Engineer: The target is apo-citrate lyase phosphoribosyl-dephospho-CoA transferase from Budviciaceae: MLLPPERATNHKVTLHEILFSRESRQQRQHLWRANHQSTIISLTMVVPGEVKDSVLSRKAFNQAWSEINQLCHQQGWAIESSEVFNLPTGPEGLLAIRQPAQVVKQACVVLEQNNALGRLWDIDVIGEQGIISRRDIGMPSRKCFICDLDARICARQRTHSIQALHDAMEALFNHADII

The starting design is a 94-residue minibinder: GKEERIKILEEIIKFLKSGNFPESTIEIFELLLKFVKSGKKVGEYAQTVLAAAQIFDELPEEYKKLVLKLMKEAGIDPDSDEAESVYLSVYAIV

The two are predicted to dock like this:
Amino acid sequence: MLLPPERATNHKVTLHEILFSRESRQQRQHLWRANHQSTIISLTMVVPGEVKDSVLSRKAFNQAWSEINQLCHQQGWAIESSEVFNLPTGPEGLLAIRQPAQVVKQACVVLEQNNALGRLWDIDVIGEQGIISRRDIGMPSRKCFICDLDARICARQRTHSIQALHDAMEALFNHADII
Amino acid sequence: GKEERIKILEEIIKFLKSGNFPESTIEIFELLLKFVKSGKKVGEYAQTVLAAAQIFDELPEEYKKLVLKLMKEAGIDPDSDEAESVYLSVYAIV
Repeated sequence: MLLPPERATNHKVTLHEILFSRESRQQRQHLWRANHQSTIISLTMVVPGEVKDSVLSRKAFNQAWSEINQLCHQQGWAIESSEVFNLPTGPEGLLAIRQPAQVVKQACVVLEQNNALGRLWDIDVIGEQGIISRRDIGMPSRKCFICDLDARICARQRTHSIQALHDAMEALFNHADII
Repeated sequence: GKEERIKILEEIIKFLKSGNFPESTIEIFELLLKFVKSGKKVGEYAQTVLAAAQIFDELPEEYKKLVLKLMKEAGIDPDSDEAESVYLSVYAIV
């Protein structure tokens, strides 16, 4: 399912809204895990700043959603359920997949790496033991948007300005549109 | 216990207000206090715990124990990809 980018709300989230939204997302992931007893793919967008539902975030989401569904089709993975959530705190998606979580995680990491917009995608894979990390499957950490450091270091330390992060995000879209 | 966690969080908030910490950091701990007072299980506010953990290394040792226990109860890793997402999500919300 695709979200019309022209209908983005541009809602300015508060700190409370985004934290409650993230807590709700975790609760939905637990519910889906309990209901399906299968691997869950959780898709959100990496968007710094107060506007999480924008033309750009919807475009990035729609591309990721399309790529994940295409991956499942090409691999022959059965999708037990899928749902898109049109939220003022940004687009979200869930899929329940009948495949081992490690196999799904590895494929999602490759998908992120091979797409021009992949760095904007936050694709979590939830198995029986919880969220599967890149470390759990022996893969390297994601790099920062802007520099060669581990993205976790830059994000934790607030190394780059919000404007620099937004400029880097826009550059990814401009590059992808040319290609 | 709950009452002890409330007391420690109130002390942490006082510490943060006396320092040079961003208002958003103080707000995160105030929200964490609200969750603890509500009696919710720590797993139900894991994202807020993770946001609070951003400044773990800047906390006095006596307060680190509480944050560490909350992280353990929530099953979270402050160096995970999930943590990156939280840190970016709360950055520069004005």

How does it sit?

Analyst: The structures and binding effects here are all computed, and would need confirming by experiment. The binder's second helix rests on target Leu15, Leu19 and Phe20. In its third helix, Ala46, Gln47 and Thr48 hydrogen-bond to target Glu23, while Gln54 and Asp57 engage target Arg156. Its fifth helix spans target Arg22, Arg152 and Ala155, and the following loop sets Tyr91 against target Ile162 and Leu165.

Engineer: Take that as the reference until a binder mutant beats it. Does Thr25→Lys improve binding, or is it a liability?

Analyst: It's a predicted liability. Neither side chain at this second-helix position keeps a steady hold on the target. Elsewhere, binder Ile93 loses target Ile18 while other packing appears, so the contacts don't clearly explain the decline.

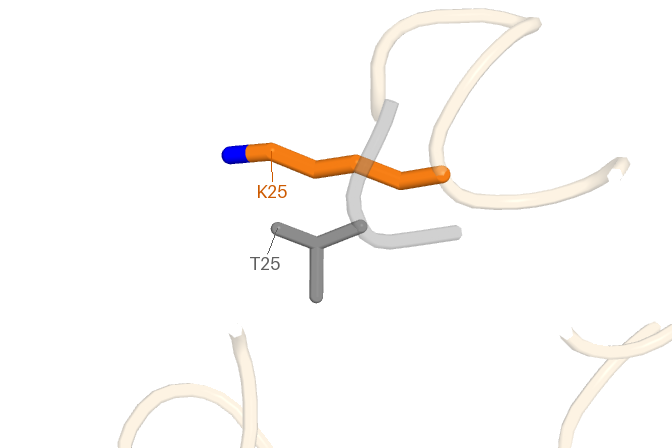
Thr25→Lys is shown with the old side chain gray and the new one orange; target residues, blue in close-ups, are too distant to appear. Dashes in these pictures mark polar contacts in a single prediction; the text goes by what most predictions agree on, which may be fewer bonds.

Engineer: Would the binder bind better or worse after Tyr87→Phe and Leu88→Glu?

Analyst: Far worse, by prediction. In the fifth helix, Phe87 keeps tyrosine's packing against target Ala155 and Arg156. Glu88 trades leucine's contact with target Ala155 for a salt bridge to Arg142, and binder Tyr91 leaves target Ile162 and Leu165. The charge pair may not repay the lost nonpolar packing, though either substitution could contribute.

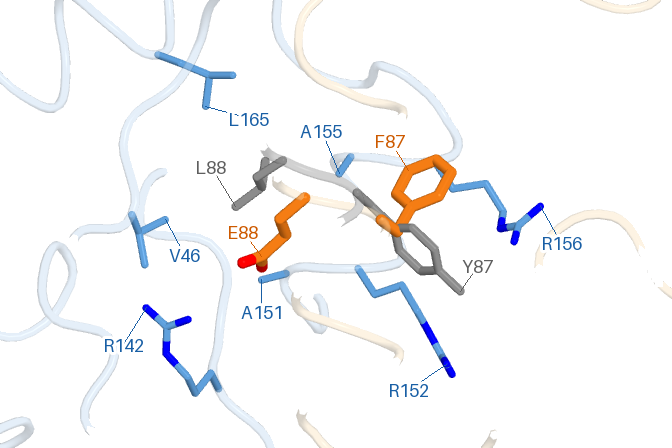
Leu88→Glu and Tyr87→Phe are shown with target Arg142, Ala155, Arg156 and Leu165.

Engineer: Assuming the Tyr91→Phe mutant were built, would it beat the reference?

Analyst: Probably not; it's expected to fall short. Tyrosine lies against target Arg158, Ile162 and Leu165 and hydrogen-bonds to the backbone of His160. Phenylalanine keeps only the first two contacts. Since the side chains differ by just a hydroxyl, that group likely anchors the ring.

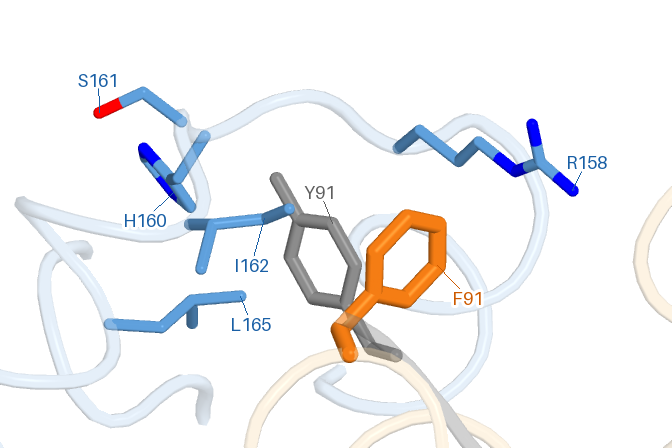
Tyr91→Phe is shown with target Arg158, His160, Ile162 and Leu165.

Engineer: Does Tyr87→Phe with Leu88→Ile improve binding, or is it a liability?

Analyst: It's a large predicted liability. Phe87 keeps the same partners, and Ile88 reaches target Val46 as well as Ala155. But binder Thr48 loses its hydrogen bonds to target Glu23, and binder Leu31 loses target Leu19. The pair may shift how the binder sits, despite preserving hydrophobic character.

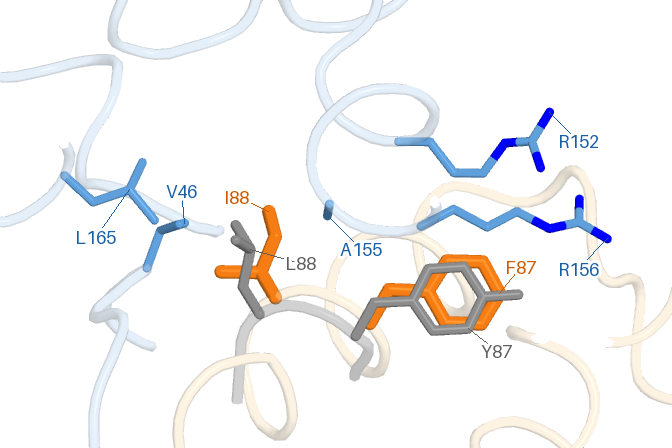
Leu88→Ile and Tyr87→Phe are shown with target Val46, Ala155 and Arg156.

Engineer: Would binding be better or worse after Glu44→Lys and Leu88→Phe?

Analyst: Much worse, as modelled. Position 44, in the third helix, only grazes target Glu23 with either charge. Phe88 keeps target Ala155 and adds Val46, Val47, Pro48 and Leu165. More contact need not mean a better fit: the ring may crowd the site, although its effect can't be separated from the charge reversal.

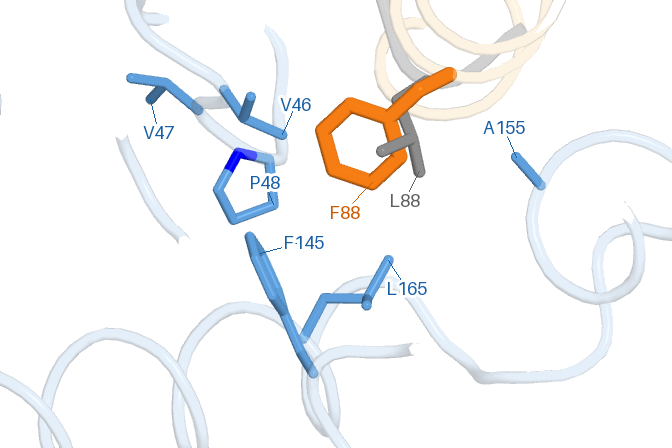
Leu88→Phe is shown with target Val46, Val47, Pro48, Ala155 and Leu165.

Engineer: If the Ala92→Gly mutant were built, would it outdo the reference?

Analyst: Most likely, yes; its predicted binding is better. Alanine in this loop only brushes target Ile162, and glycine's own contacts are faint too. However, neighboring Tyr91 gains packing against target Pro48 and a backbone-to-backbone hydrogen bond with Gly49. Binder Ala51 also meets target Leu19, while binder Glu84 loses its salt bridge to target Arg119. Glycine's backbone freedom plausibly lets the loop settle closer. The Gly92 mutant becomes the reference.

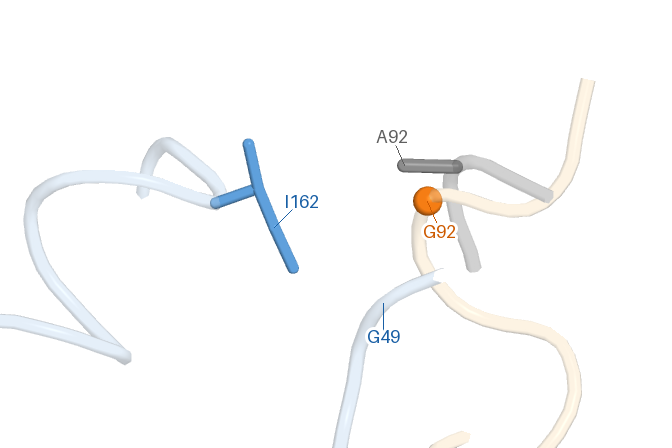
Ala92→Gly is shown with target Gly49 and Ile162.

Engineer: Do Asp57→Glu and Gly92→Leu help binding, or hurt it?

Analyst: They're predicted to hurt it badly. Leu92 rests against target Val46 and Pro48 and forms a backbone hydrogen bond with Gly49. But Glu57 loses aspartate's salt bridge to target Arg156, and binder Gln54 loses its bond to that arginine's backbone. The longer acid may fit poorly despite its identical charge, or leucine may displace the binder.

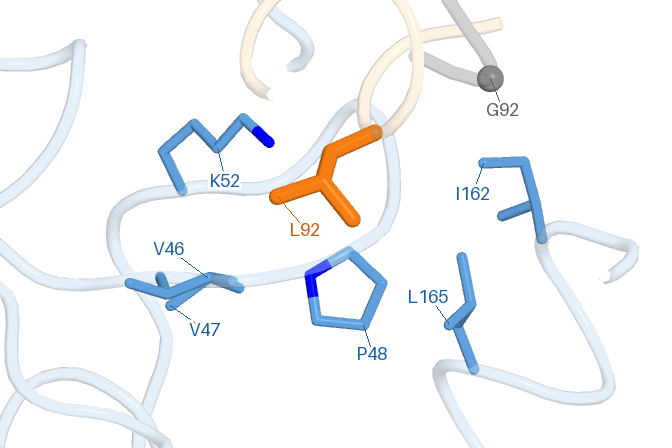
Gly92→Leu is shown with target Val46, Pro48 and Lys52, with the old binder laid onto the new pose.

Engineer: Would the binder do better or worse with Tyr45→Met and Asp81→Leu?

Analyst: Far worse, by prediction. Position 45 stays at the fringe of target Glu23. In the fifth helix, Asp81 sits loosely near target Lys105, Arg134 and Arg152, whereas leucine lies against Arg152. Removing an acid from such positive surroundings may be costly. Binder Thr48 also loses its bonds to target Glu23, and neither substitution can be blamed alone.

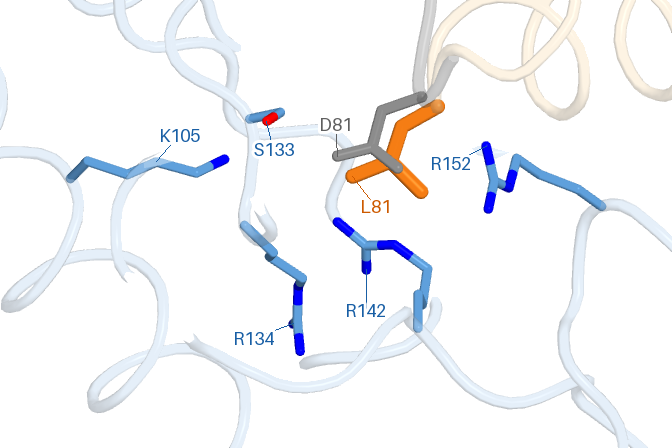
Asp81→Leu is shown with target Lys105, Ser133, Arg134 and Arg152.

Engineer: Assuming Gly92→Met were built, would it beat the reference?

Analyst: Probably not; they're expected to be about even. Methionine reaches target Val13, Leu15, Ile18, Gly49 and Lys52. Meanwhile binder Tyr91 gives up target Pro48 and a hydrogen bond to the backbone of Arg158, so gains and losses may cancel. Gly92 stays.

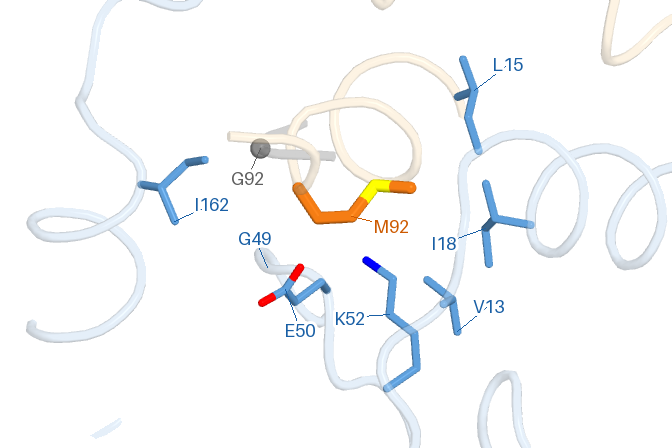
Gly92→Met is shown with target Val13, Leu15, Ile18, Gly49 and Lys52.

Engineer: Is Gln47→Thr an improvement or a liability?

Analyst: A large liability, as computed. Glutamine hydrogen-bonds to target Arg22 and, through its backbone, to Glu23. Threonine touches target Leu19 and Arg22 but makes neither bond, and binder Ala46 and Thr48 lose their backbone bonds to Glu23 too. A short, branched side chain seems to unsettle this whole polar cluster.

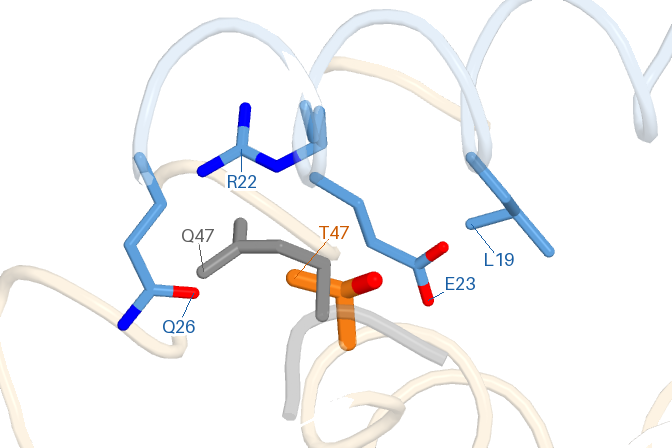
Gln47→Thr is shown with target Leu19, Arg22 and Glu23.

Engineer: Would binding be better or worse after Gln54→Val?

Analyst: Worse, the prediction says. In the reference, glutamine hydrogen-bonds to target Arg158 and the backbone of Arg156. Valine's nonpolar side chain can do neither and simply leans on Arg158. A new salt bridge from binder Glu58 to that arginine apparently doesn't compensate.

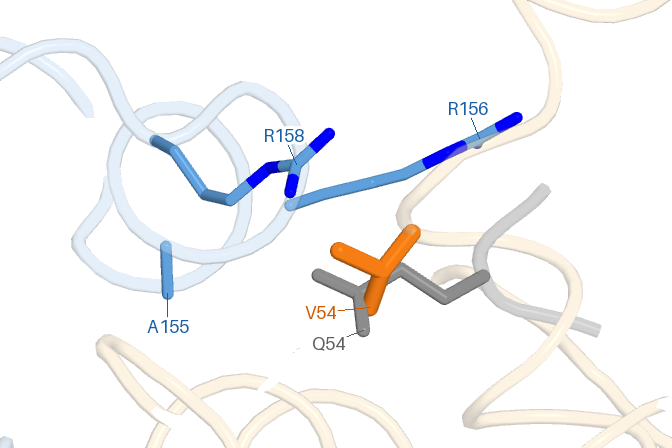
Gln54→Val is shown with target Ala155, Arg156 and Arg158.

Engineer: Would a mutant with Gln54→Lys and Tyr87→Phe beat the reference?

Analyst: Probably not; it's expected to fall far short. Lys54 replaces glutamine's hydrogen bonds with a positive charge beside target Arg158. Phe87 keeps target Arg156 but loses Ala155, and binder Asp57 loses its salt bridge. Repulsion is a plausible cause, though Phe87 may share the blame.

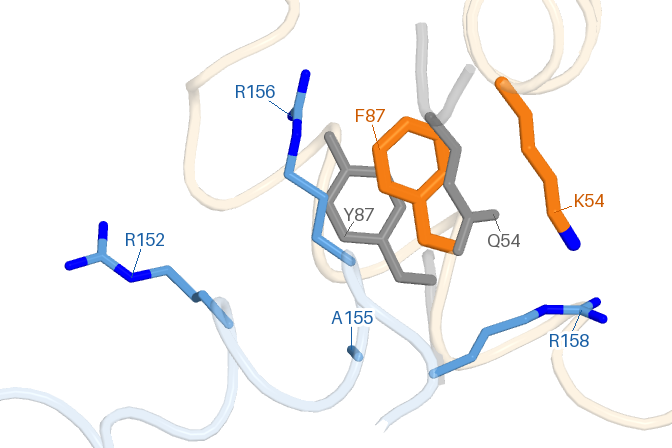
Gln54→Lys and Tyr87→Phe are shown with target Ala155, Arg156 and Arg158.

Engineer: Do Ser80→Lys and Val86→Trp improve binding, or are they a liability?

Analyst: They're a serious predicted liability. Loop position 80 makes only glancing contacts either way, and Trp86, in the fifth helix, meets target Arg22 as valine does. Farther off, binder Glu27, Ala46 and Ala51 lose target Leu15, Glu23 and Leu19, respectively. The bulky ring might lever those helices away, but its effect isn't isolated.

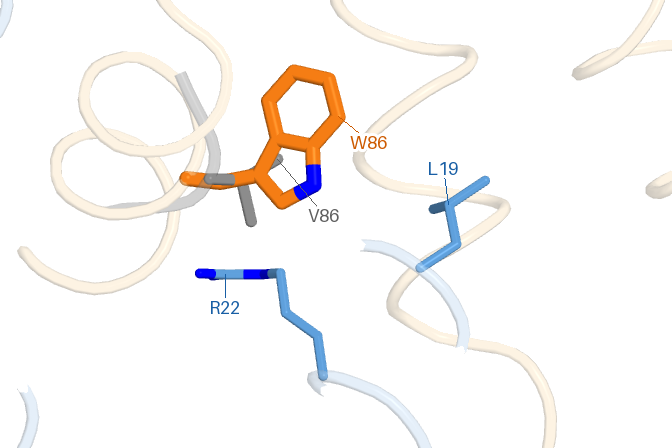
Val86→Trp is shown with target Leu19 and Arg22.

Engineer: Would the binder bind better or worse after Gln47→Tyr and Ser85→Gln?

Analyst: Much worse, as modelled. Tyr47 lies against target Arg22 and Gln26 without glutamine's hydrogen bonds. In the fifth helix, Ser85 bonds to both target Arg22 and Asp122, whereas Gln85 merely touches Asp122. Both substitutions exchange directional bonds for bulk, which probably suits this charged patch poorly.

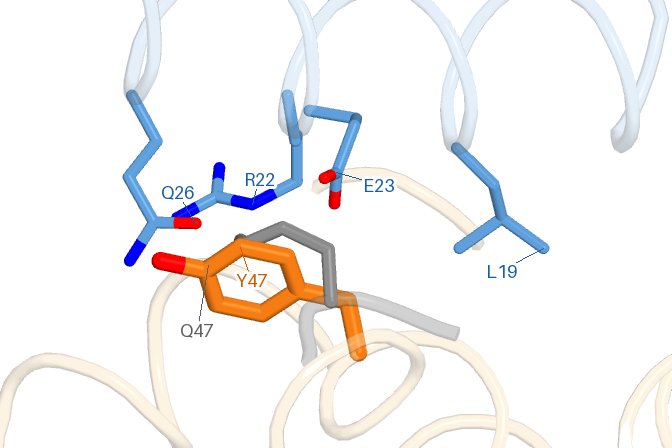
Gln47→Tyr is shown with target Arg22, Glu23 and Gln26.

Engineer: If Glu84→Asp were built, would it outdo the reference?

Analyst: Probably not; its predicted binding is weaker. This fifth-helix glutamate lies along target Ala151 and Arg152. Aspartate gains a salt bridge to Arg152 but loses Ala151, while binder Tyr87 loses target Ala155 and binder Thr48 and Gln54 each lose a hydrogen bond. The shorter acid may pull the binder out of position.

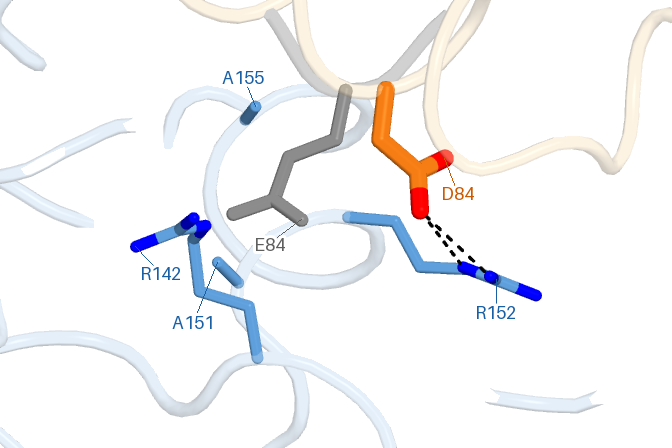
Glu84→Asp is shown with target Arg142, Ala151, Arg152 and Ala155.

Engineer: Do Gln47→Asn and Thr48→Pro help or hurt?

Analyst: They're predicted to hurt greatly. Asn47 keeps a hydrogen bond to target Arg22, but binder positions 46, 47 and 48 all lose their bonds to target Glu23. Proline has neither a backbone amide hydrogen nor threonine's hydroxyl to offer that carboxylate, which could explain the decline, although the shorter Asn47 may also contribute.

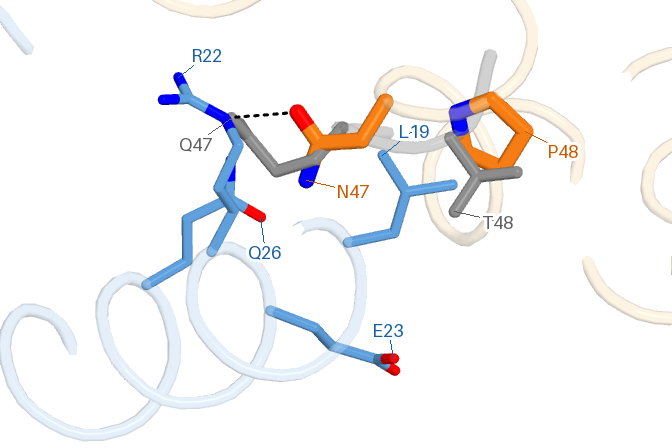
Gln47→Asn and Thr48→Pro are shown with target Leu19, Arg22 and Glu23.

Engineer: Would binding be better or worse after Tyr45→Phe and Ser89→Asp?

Analyst: Better, by prediction, so both are carried forward. Phe45 skims target Glu23 just as tyrosine does. In the fifth helix, Asp89 keeps serine's backbone hydrogen bond to target Lys52, adds salt bridges to Arg22 and Lys52, and nestles against Ile18 and Arg22. An acid between two positive side chains is the likelier source of the gain, but no mutant isolates it.

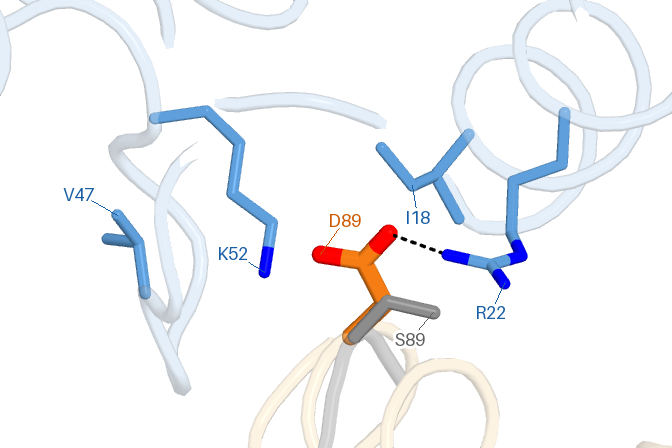
Ser89→Asp is shown with target Ile18, Arg22 and Lys52.

Engineer: Which design is best overall?

Analyst: The one with Tyr45→Phe, Ser89→Asp and Ala92→Gly. It is predicted to bind far better than the start, and its interface is modelled with confidence.

Its sequence is: GKEERIKILEEIIKFLKSGNFPESTIEIFELLLKFVKSGKKVGEFAQTVLAAAQIFDELPEEYKKLVLKLMKEAGIDPDSDEAESVYLDVYGIV

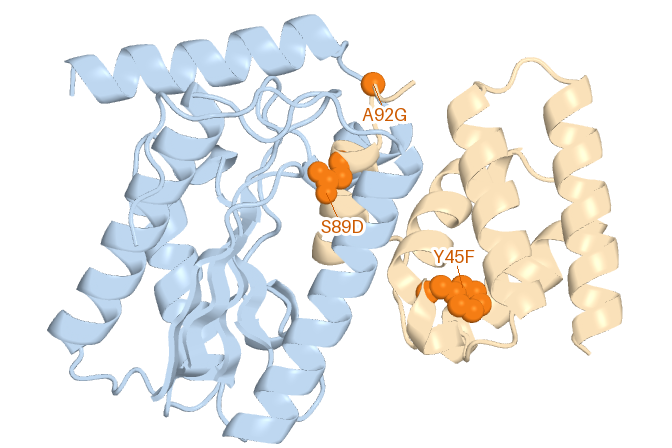
The final complex is shown with the target pale blue, the binder pale orange and the side chains that differ from the start as orange spheres.

Engineer: What does this target want from a binder?

Analyst: The predictions favor well-placed polar groups flanked by nonpolar packing. Around target Arg22 and Glu23, they favor binder Gln47, Thr48 and Ser85, with backbone amides available at positions 46 to 48. They favor acids facing the target's positive residues: binder Asp57 and Asp79 at Arg156, Glu84 at Arg142, and Asp89 between Arg22 and Lys52. Binder position 54 does best with a neutral hydrogen-bonding side chain.

For packing, they favor binder Ile28, Leu31, Val90 and Ile93 around target Leu15 and Leu19, and binder Tyr87 and Leu88 at target Ala155. Binder Tyr91 does better with its hydroxyl, and glycine or methionine serves about equally beside it.

They disfavor removing hydrogen-bonding groups at binder positions 47, 54 and 91, or shortening Glu84. Proline at 48, lysine at 54, tryptophan at 86 and replacements at 87 or 88 also look risky, though that evidence comes only from paired substitutions.